Side-chain replacements in a minibinder against NAD(P)H dehydrogenase (quinone)

The target is NAD(P)H dehydrogenase (quinone) from Rhizobium rhizogenes.

Target sequence: MAKVLVLYYSAYGHIEKMAYAVAEGAKSAGAEVTVKRVPELVPEEVAKASYFKLDQEAPIATPDELAEYDAIIVGAGTRFGTVASQMRNFWDQTGGLWFSGKLVGKVGSVFTSSATQHGGQESTILGFIPTLLHHGMAVVGLPYAFAGQMGTEEVKGGSPYGASTITNGDGSRQPSEIELEAAKYQGAHVAKIAAKLVA

Starting binder sequence: MNFEEVRQYAYQAVADKVAFSQLDDEYKREVEDAVEAVIDRYRAAGVGDDDDLSSEAIIAIVRAAMDVVEARLGKTPEELMHAGAND

This is the structural model for those sequences.
Amino acid sequence: MAKVLVLYYSAYGHIEKMAYAVAEGAKSAGAEVTVKRVPELVPEEVAKASYFKLDQEAPIATPDELAEYDAIIVGAGTRFGTVASQMRNFWDQTGGLWFSGKLVGKVGSVFTSSATQHGGQESTILGFIPTLLHHGMAVVGLPYAFAGQMGTEEVKGGSPYGASTITNGDGSRQPSEIELEAAKYQGAHVAKIAAKLVA
Amino acid sequence: MNFEEVRQYAYQAVADKVAFSQLDDEYKREVEDAVEAVIDRYRAAGVGDDDDLSSEAIIAIVRAAMDVVEARLGKTPEELMHAGAND
Repeated sequence: MAKVLVLYYSAYGHIEKMAYAVAEGAKSAGAEVTVKRVPELVPEEVAKASYFKLDQEAPIATPDELAEYDAIIVGAGTRFGTVASQMRNFWDQTGGLWFSGKLVGKVGSVFTSSATQHGGQESTILGFIPTLLHHGMAVVGLPYAFAGQMGTEEVKGGSPYGASTITNGDGSRQPSEIELEAAKYQGAHVAKIAAKLVA
Repeated sequence: MNFEEVRQYAYQAVADKVAFSQLDDEYKREVEDAVEAVIDRYRAAGVGDDDDLSSEAIIAIVRAAMDVVEARLGKTPEELMHAGAND
């Protein structure tokens, strides 16, 4: 049984919804799944006045606990074509894990969000993958065997690099059914691969 | 946190809630003017540009920007929660 961490940062809850869909997919594939978030960096009074979603159920992870899992699925929104600083900062604190090789051979995967269809979802995923590779992880994406990402009938997130959700420019769009199904598929896919590696 | 740092947060909060196509120069100026009016009140009360702001001052400055957004969008605080572009 593979141990899977879904590790995320969500300011307003879109990535939170995607994270639980990823976790659902991994559980459906027989994994032991934990969902955790990274620490907020915006001062609490600013976050509250800016309407951040502060009441998220997932507990805060520590960098050291990453070593406890067989797979880590990382989710964060896009800021200027790269991951939100909260997620970048968390991984900047993993130097000890790198020194001791604690993540070598574990499965890594990424999902994201962007404000617009071409607002950086792919660049954000592709830009984070080197961090996972520097730790010696085996990186897994979202296969086209998931047919839902093939359609062009409507604006939606998704890429072979990982699932994504589009929030609109004002954040009014919540993850669509297809985007949530992509997240579930990715979680199951990661869990199946991780289970084979630990067998 | 000083006035400039709070400005950065206030403007980012607006950008998270308002699509770029709606954020024309007049809208941006209204947000800037609201923020500066609050900053000017604290400055008149003796707060220096490099001073660490109280929590009350930080909230007032960010709220100045968000009040403009709420008025222009016609949205309640509840409608603005859980709805930010840069999640």

Every structure and outcome described here comes from computational prediction, not from measurement.

1. The mutant K17->N + I58->N + G84->S ranks worse than the starting design, which remains the parent sequence. In binder helix 1, K17 lies against target Y12 and Y51, whereas the shorter N17 only grazes the surface. N58 in helix 3 and S84 in the tail form hydrogen bonds to target E45 and the Y51 backbone, respectively. These may not repay the lost nonpolar contact, but no replacement can be blamed individually.

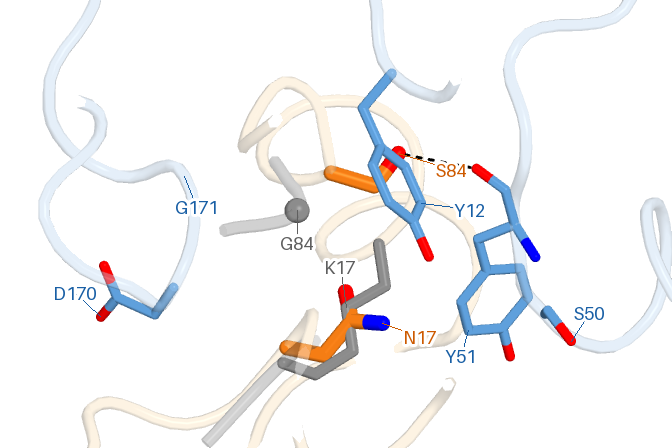
K17->N and G84->S near target Y12, S50, Y51, D170 and G171, with old side chains gray, new ones orange and target residues blue. Each close-up shows one of several predicted models, with close polar atoms joined by dashes; some don't hold up in repeat predictions, and the text doesn't count them.

2. M81->L, in helix 4, leaves the ranking about the same and is not kept. Both side chains rest against target Y51, suggesting that this contact accepts either a flexible or a branched hydrophobic group.

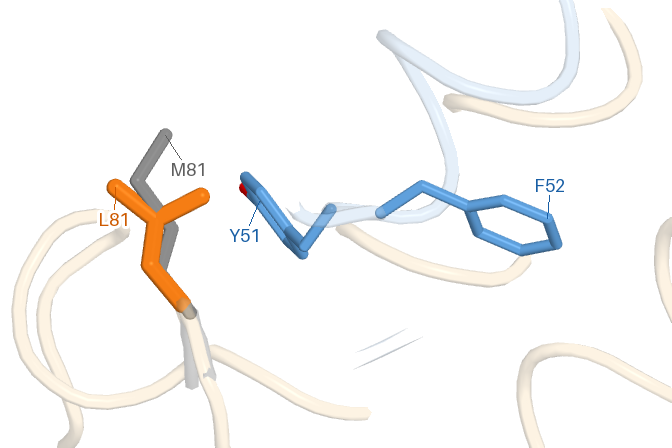
M81->L beside target Y51 and F52.

3. With N86->G in the tail, the mutant ranks better and becomes the parent sequence. N86 leans on target R79 and hydrogen-bonds to it through the main chain. The G86 backbone bonds instead to target S113 and T167, while binder A85 takes over the bond to R79. Glycine allows backbone angles that other residues resist, which probably helps the tail settle among these target residues.

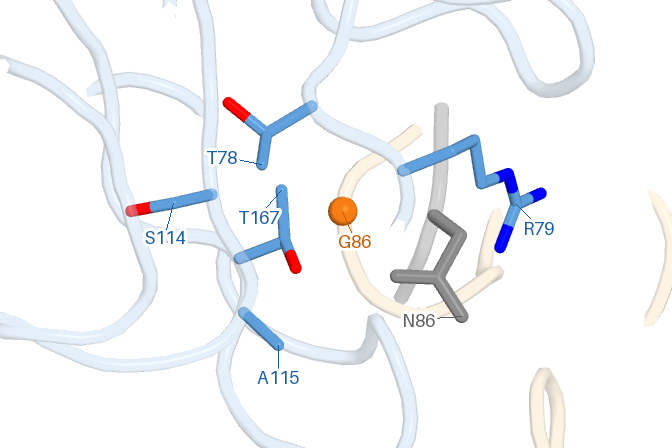
N86->G amid target T78, R79, S114, A115 and T167.

4. K17->H + E70->M + M81->K ranks better, and all three replacements are carried forward. H17 stays against target Y12 and adds a hydrogen bond to the target S50 backbone. In helix 3, M70 gives up the glutamate's hydrogen bond to target Y51 but still touches that residue, as does K81. An uncharged neighbor may suit the aromatic ring, although this mutant cannot separate the three contributions.

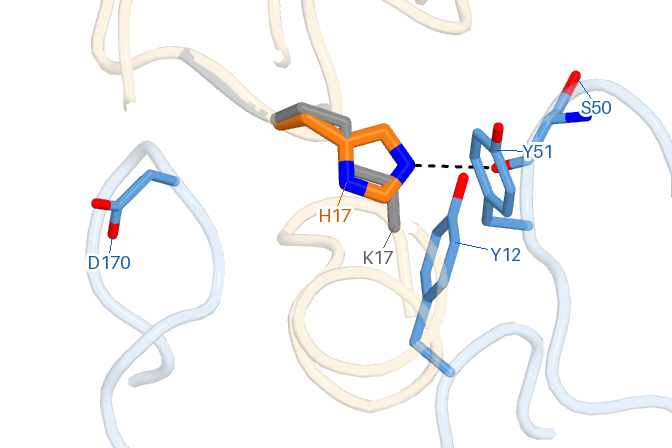
K17->H with target Y12, S50, Y51 and D170.

5. The combination D33->E + I59->M + K75->M ranks worse and is dropped. Position 33, in helix 2, has no lasting contact with the target, and position 59, in helix 3, meets target E45 with either side chain. Loop residue 75 loses its charge and a faint contact with target D170. Elsewhere, binder D16 loses its salt bridge to target R79, and binder R63 its hydrogen bonds to the backbone of target K48 and A49. The cause remains unresolved.

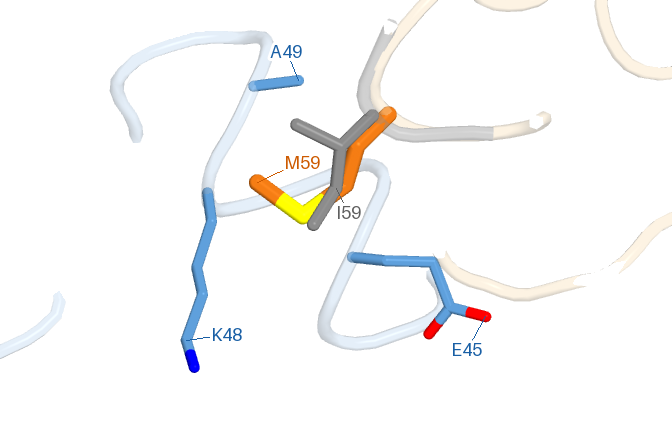
I59->M near target E45, K48 and A49.

6. On its own, I59->Y ranks better, and it joins the parent sequence. Where isoleucine touches target E45, tyrosine lies against K48 and A49, a turn farther along the same target helix. Binder R63 meanwhile releases those two residues. The ring plausibly covers the alanine methyl and the lysine's hydrocarbon stem, though the gain could also come from exchanging a beta-branched residue for a longer one.

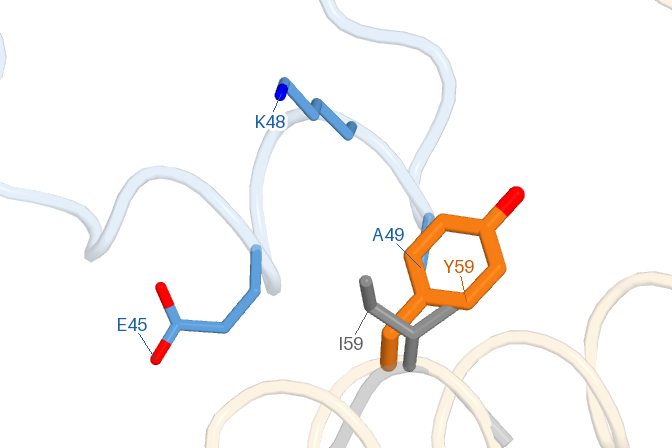
I59->Y alongside target E45, K48 and A49.

7. Restoring lysine through H17->K makes no appreciable difference to the ranking, so H17 stays. The histidine's contact with target Y12 and bond to the S50 backbone give way to glancing contacts, while the binder tail gains hydrogen bonds to target R79 and H14. Histidine is therefore unlikely to explain the gain in mutant 4 by itself.

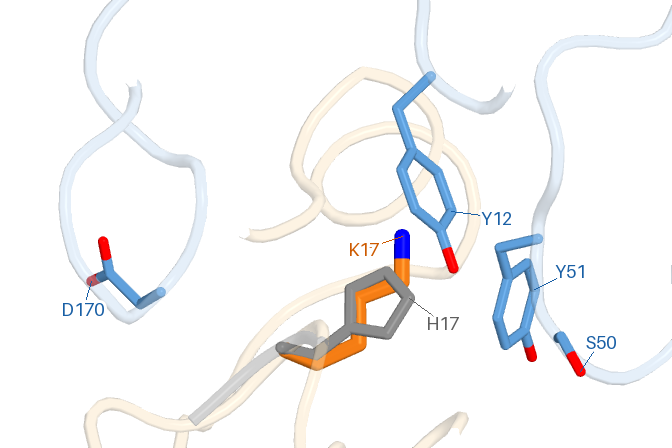
H17->K near target Y12, S50, Y51 and D170.

8. The mutant K81->G + G84->A + D87->S ranks worse than the parent sequence. D87, the binder's last residue, nests where a target loop enters a helix, hydrogen-bonding to S10 and the backbone from A11 through I15. Such a row of amides is a classic site for an anion. S87 leaves it for target R79. That departure probably outweighs the new backbone bonds from A84 to target H14 and G171, although G81 may also weaken helix 4.

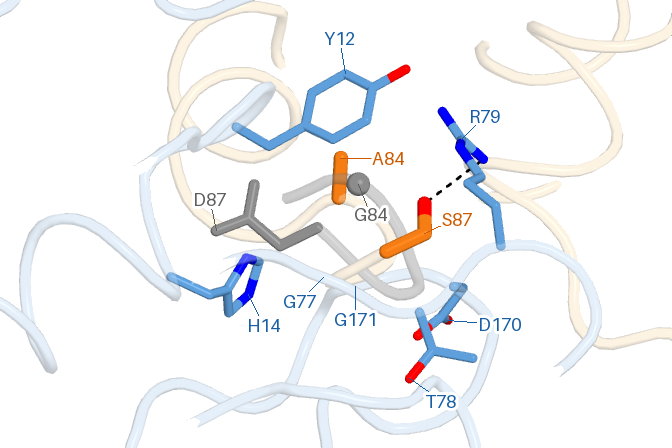
D87->S and G84->A among target Y12, H14, R79, D170 and G171.

9. Y59->M ranks about level with the parent sequence, which keeps its tyrosine. Methionine returns to target E45, and binder R63 regains contact with target K48 and A49. An aromatic ring thus seems unnecessary here, and a long side chain without beta branching may suffice. The salt bridge from binder D16 to target R79 disappears at no evident net cost.

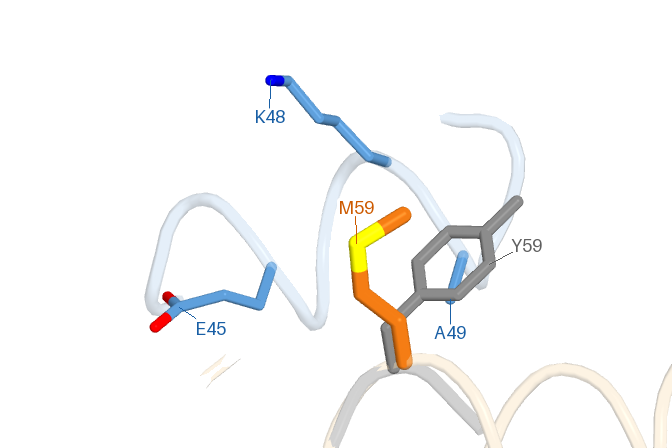
Y59->M beside target E45, K48 and A49.

10. Together, I58->Y + H82->W + D87->V rank worse and are discarded. Y58 shifts from target E45 to P43 and V46, and W82 in helix 4 spreads across target residues Y51 through L54. Valine has no carboxylate to offer the amide site and moves to target R79, S114 and A115. The added aromatic surface apparently cannot make up for that loss, though the effects are not separated.

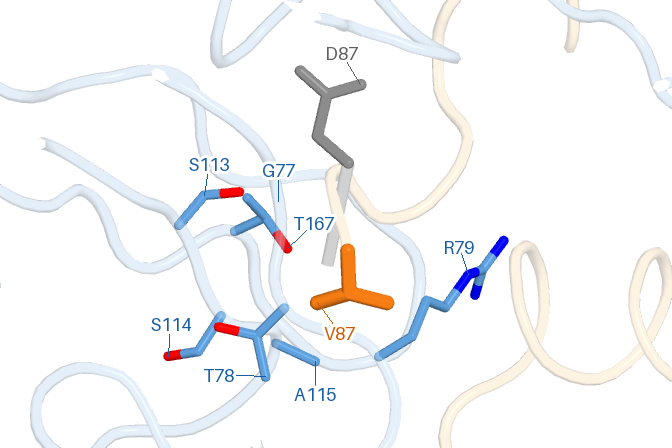
D87->V with target T78, R79, S114, A115 and T167.

11. The single replacement K75->S ranks worse, so lysine is retained. Neither side chain holds a steady contact with the target, and the small shifts elsewhere do not explain the result. Lysine may support the loop before helix 4 or attract target D170 from a distance.

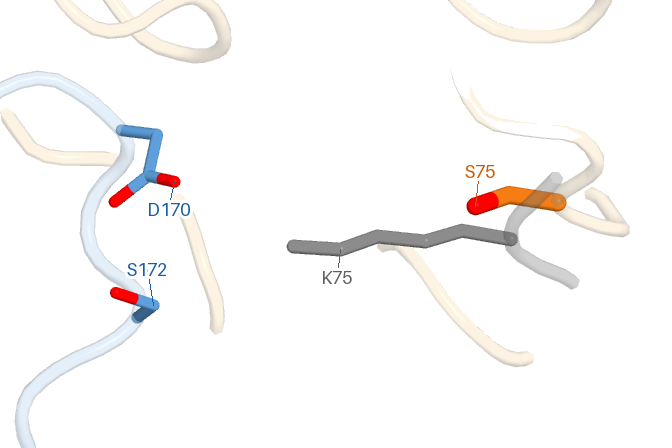
K75->S with target D170 and S172.

12. For H17->K + K75->M + H82->Q, the ranking is worse and the parent sequence stands. K17 still touches target Y12 and bonds to the backbone of Y51 instead of S50. Q82 keeps the main-chain bond to target Q174 but loses the histidine's contact with target K53. Since H17->K alone is neutral, positions 75 and 82 are the likelier causes, in keeping with the cost of removing K75 in mutant 11.

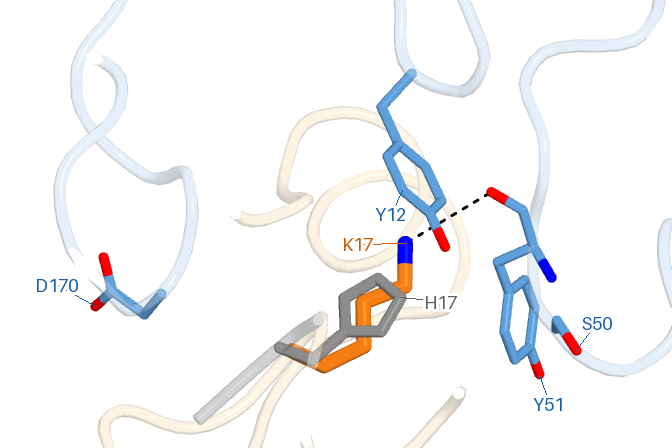
H17->K alongside target Y12, S50, Y51 and D170.

13. V18->L + M66->V + D87->Q ranks far worse and is not adopted. L18, in the loop after helix 1, gains a backbone bond to target D170, and the smaller V66 in helix 3 still reaches target Y51. Neutral Q87 abandons the aspartate's whole network and merely brushes target S172 and Q174. This loss probably contributes, but the size of the drop may also reflect the other replacements, valine being a poor helix former.

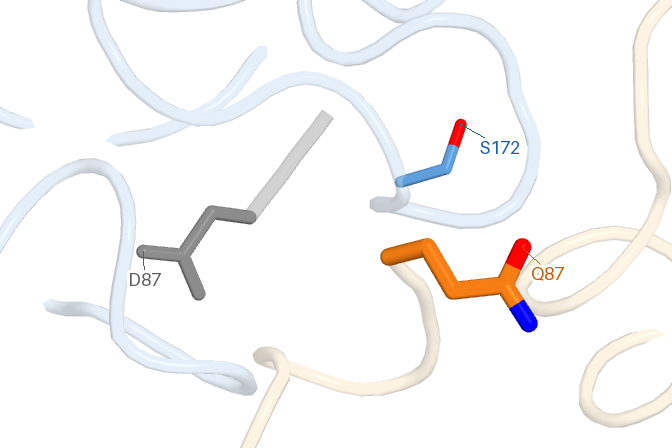
D87->Q near target S172, with the old binder overlaid on the new pose.

14. With Y59->I + M70->K + K81->M, the ranking is essentially unchanged, and the parent sequence is kept. I59 returns to target E45, while K70 and M81 both lie against target Y51. Lysine's hydrocarbon stem can presumably stand in for methionine. Because isoleucine ranks below tyrosine in the direct comparison of mutant 6, the other replacements may compensate for it here.

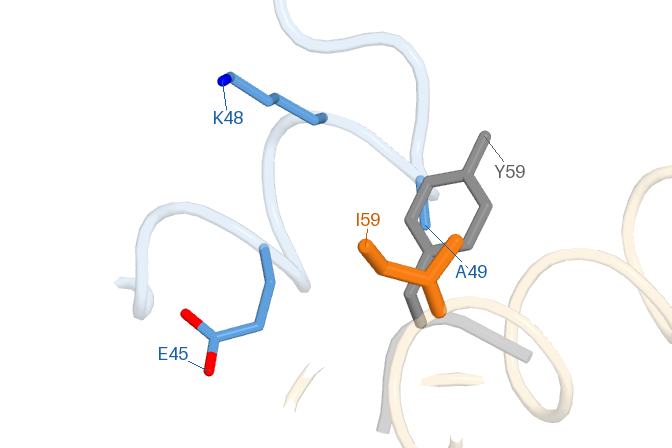
Y59->I near target E45, K48 and A49.

15. D87->I alone ranks worse, and aspartate stays. Isoleucine leaves the target segment from S10 to I15 and settles against target F80, with a bond between their backbones. Binder H82 also loses its bond to target Q174. This mutant isolates position 87 and supports the inference that a new hydrophobic contact is a poor exchange for a carboxylate held by backbone amides.

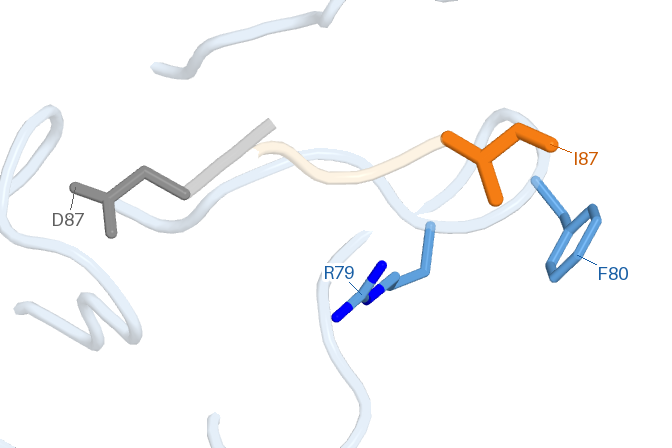
D87->I near target R79 and F80, with the old binder superimposed on the new pose.

16. The mutant V18->F + H82->Y + D87->H ranks worse and is set aside. F18 makes a backbone bond to target D170, and Y82 preserves the contacts with target K53 and Q174. H87 relocates to target F80, A115 and G169. As with every other replacement of D87, the amide site is vacated, which is the likeliest explanation.

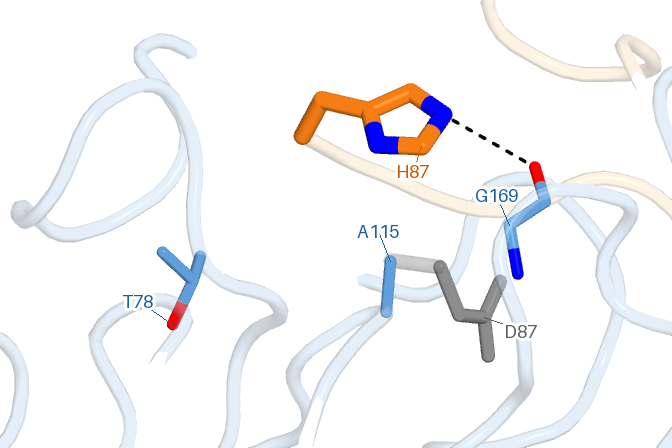
D87->H near target T78, A115 and G169, with the old binder overlaid on the new pose.

The best design is mutant 6, which carries K17->H + I59->Y + E70->M + M81->K + N86->G. It ranks far better than the starting design, and its interface is predicted with confidence.

Final binder sequence: MNFEEVRQYAYQAVADHVAFSQLDDEYKREVEDAVEAVIDRYRAAGVGDDDDLSSEAIYAIVRAAMDVVMARLGKTPEELKHAGAGD

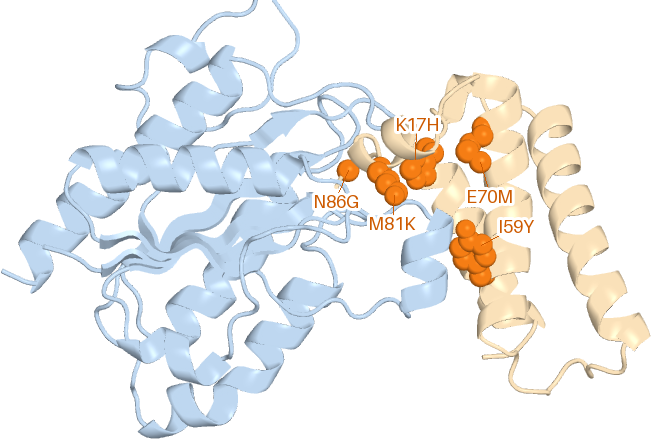
The whole final complex, with the target pale blue, the binder pale orange and side chains that differ from the start as orange spheres.

The predictions favor a binder that ends in glycine followed by aspartate. G86 lets the backbone approach target S113 and T167, and D87 supplies a compact anion for the amides of target A11 through I15. Every mutant with a hydrophobic or neutral polar residue at position 87 ranks worse, even when it gains contacts elsewhere.

Around target Y51, the favored design gathers binder R63, M66, M70, P77 and L80, largely offering hydrocarbon surface. Binder M1 and Y9 cover target P43 and V46, D16 and H17 meet target Y12, and H82 meets target K53, although most of these positions are not tested individually. Position 59 does best with a long side chain, tyrosine or methionine, facing the target helix from E45 to A49. Position 17 accepts histidine or lysine, and position 81 appears tolerant of methionine, leucine or lysine. The predictions argue against replacing D87, restoring asparagine at 86, or removing K75, which seems to matter despite having no steady contact with the target.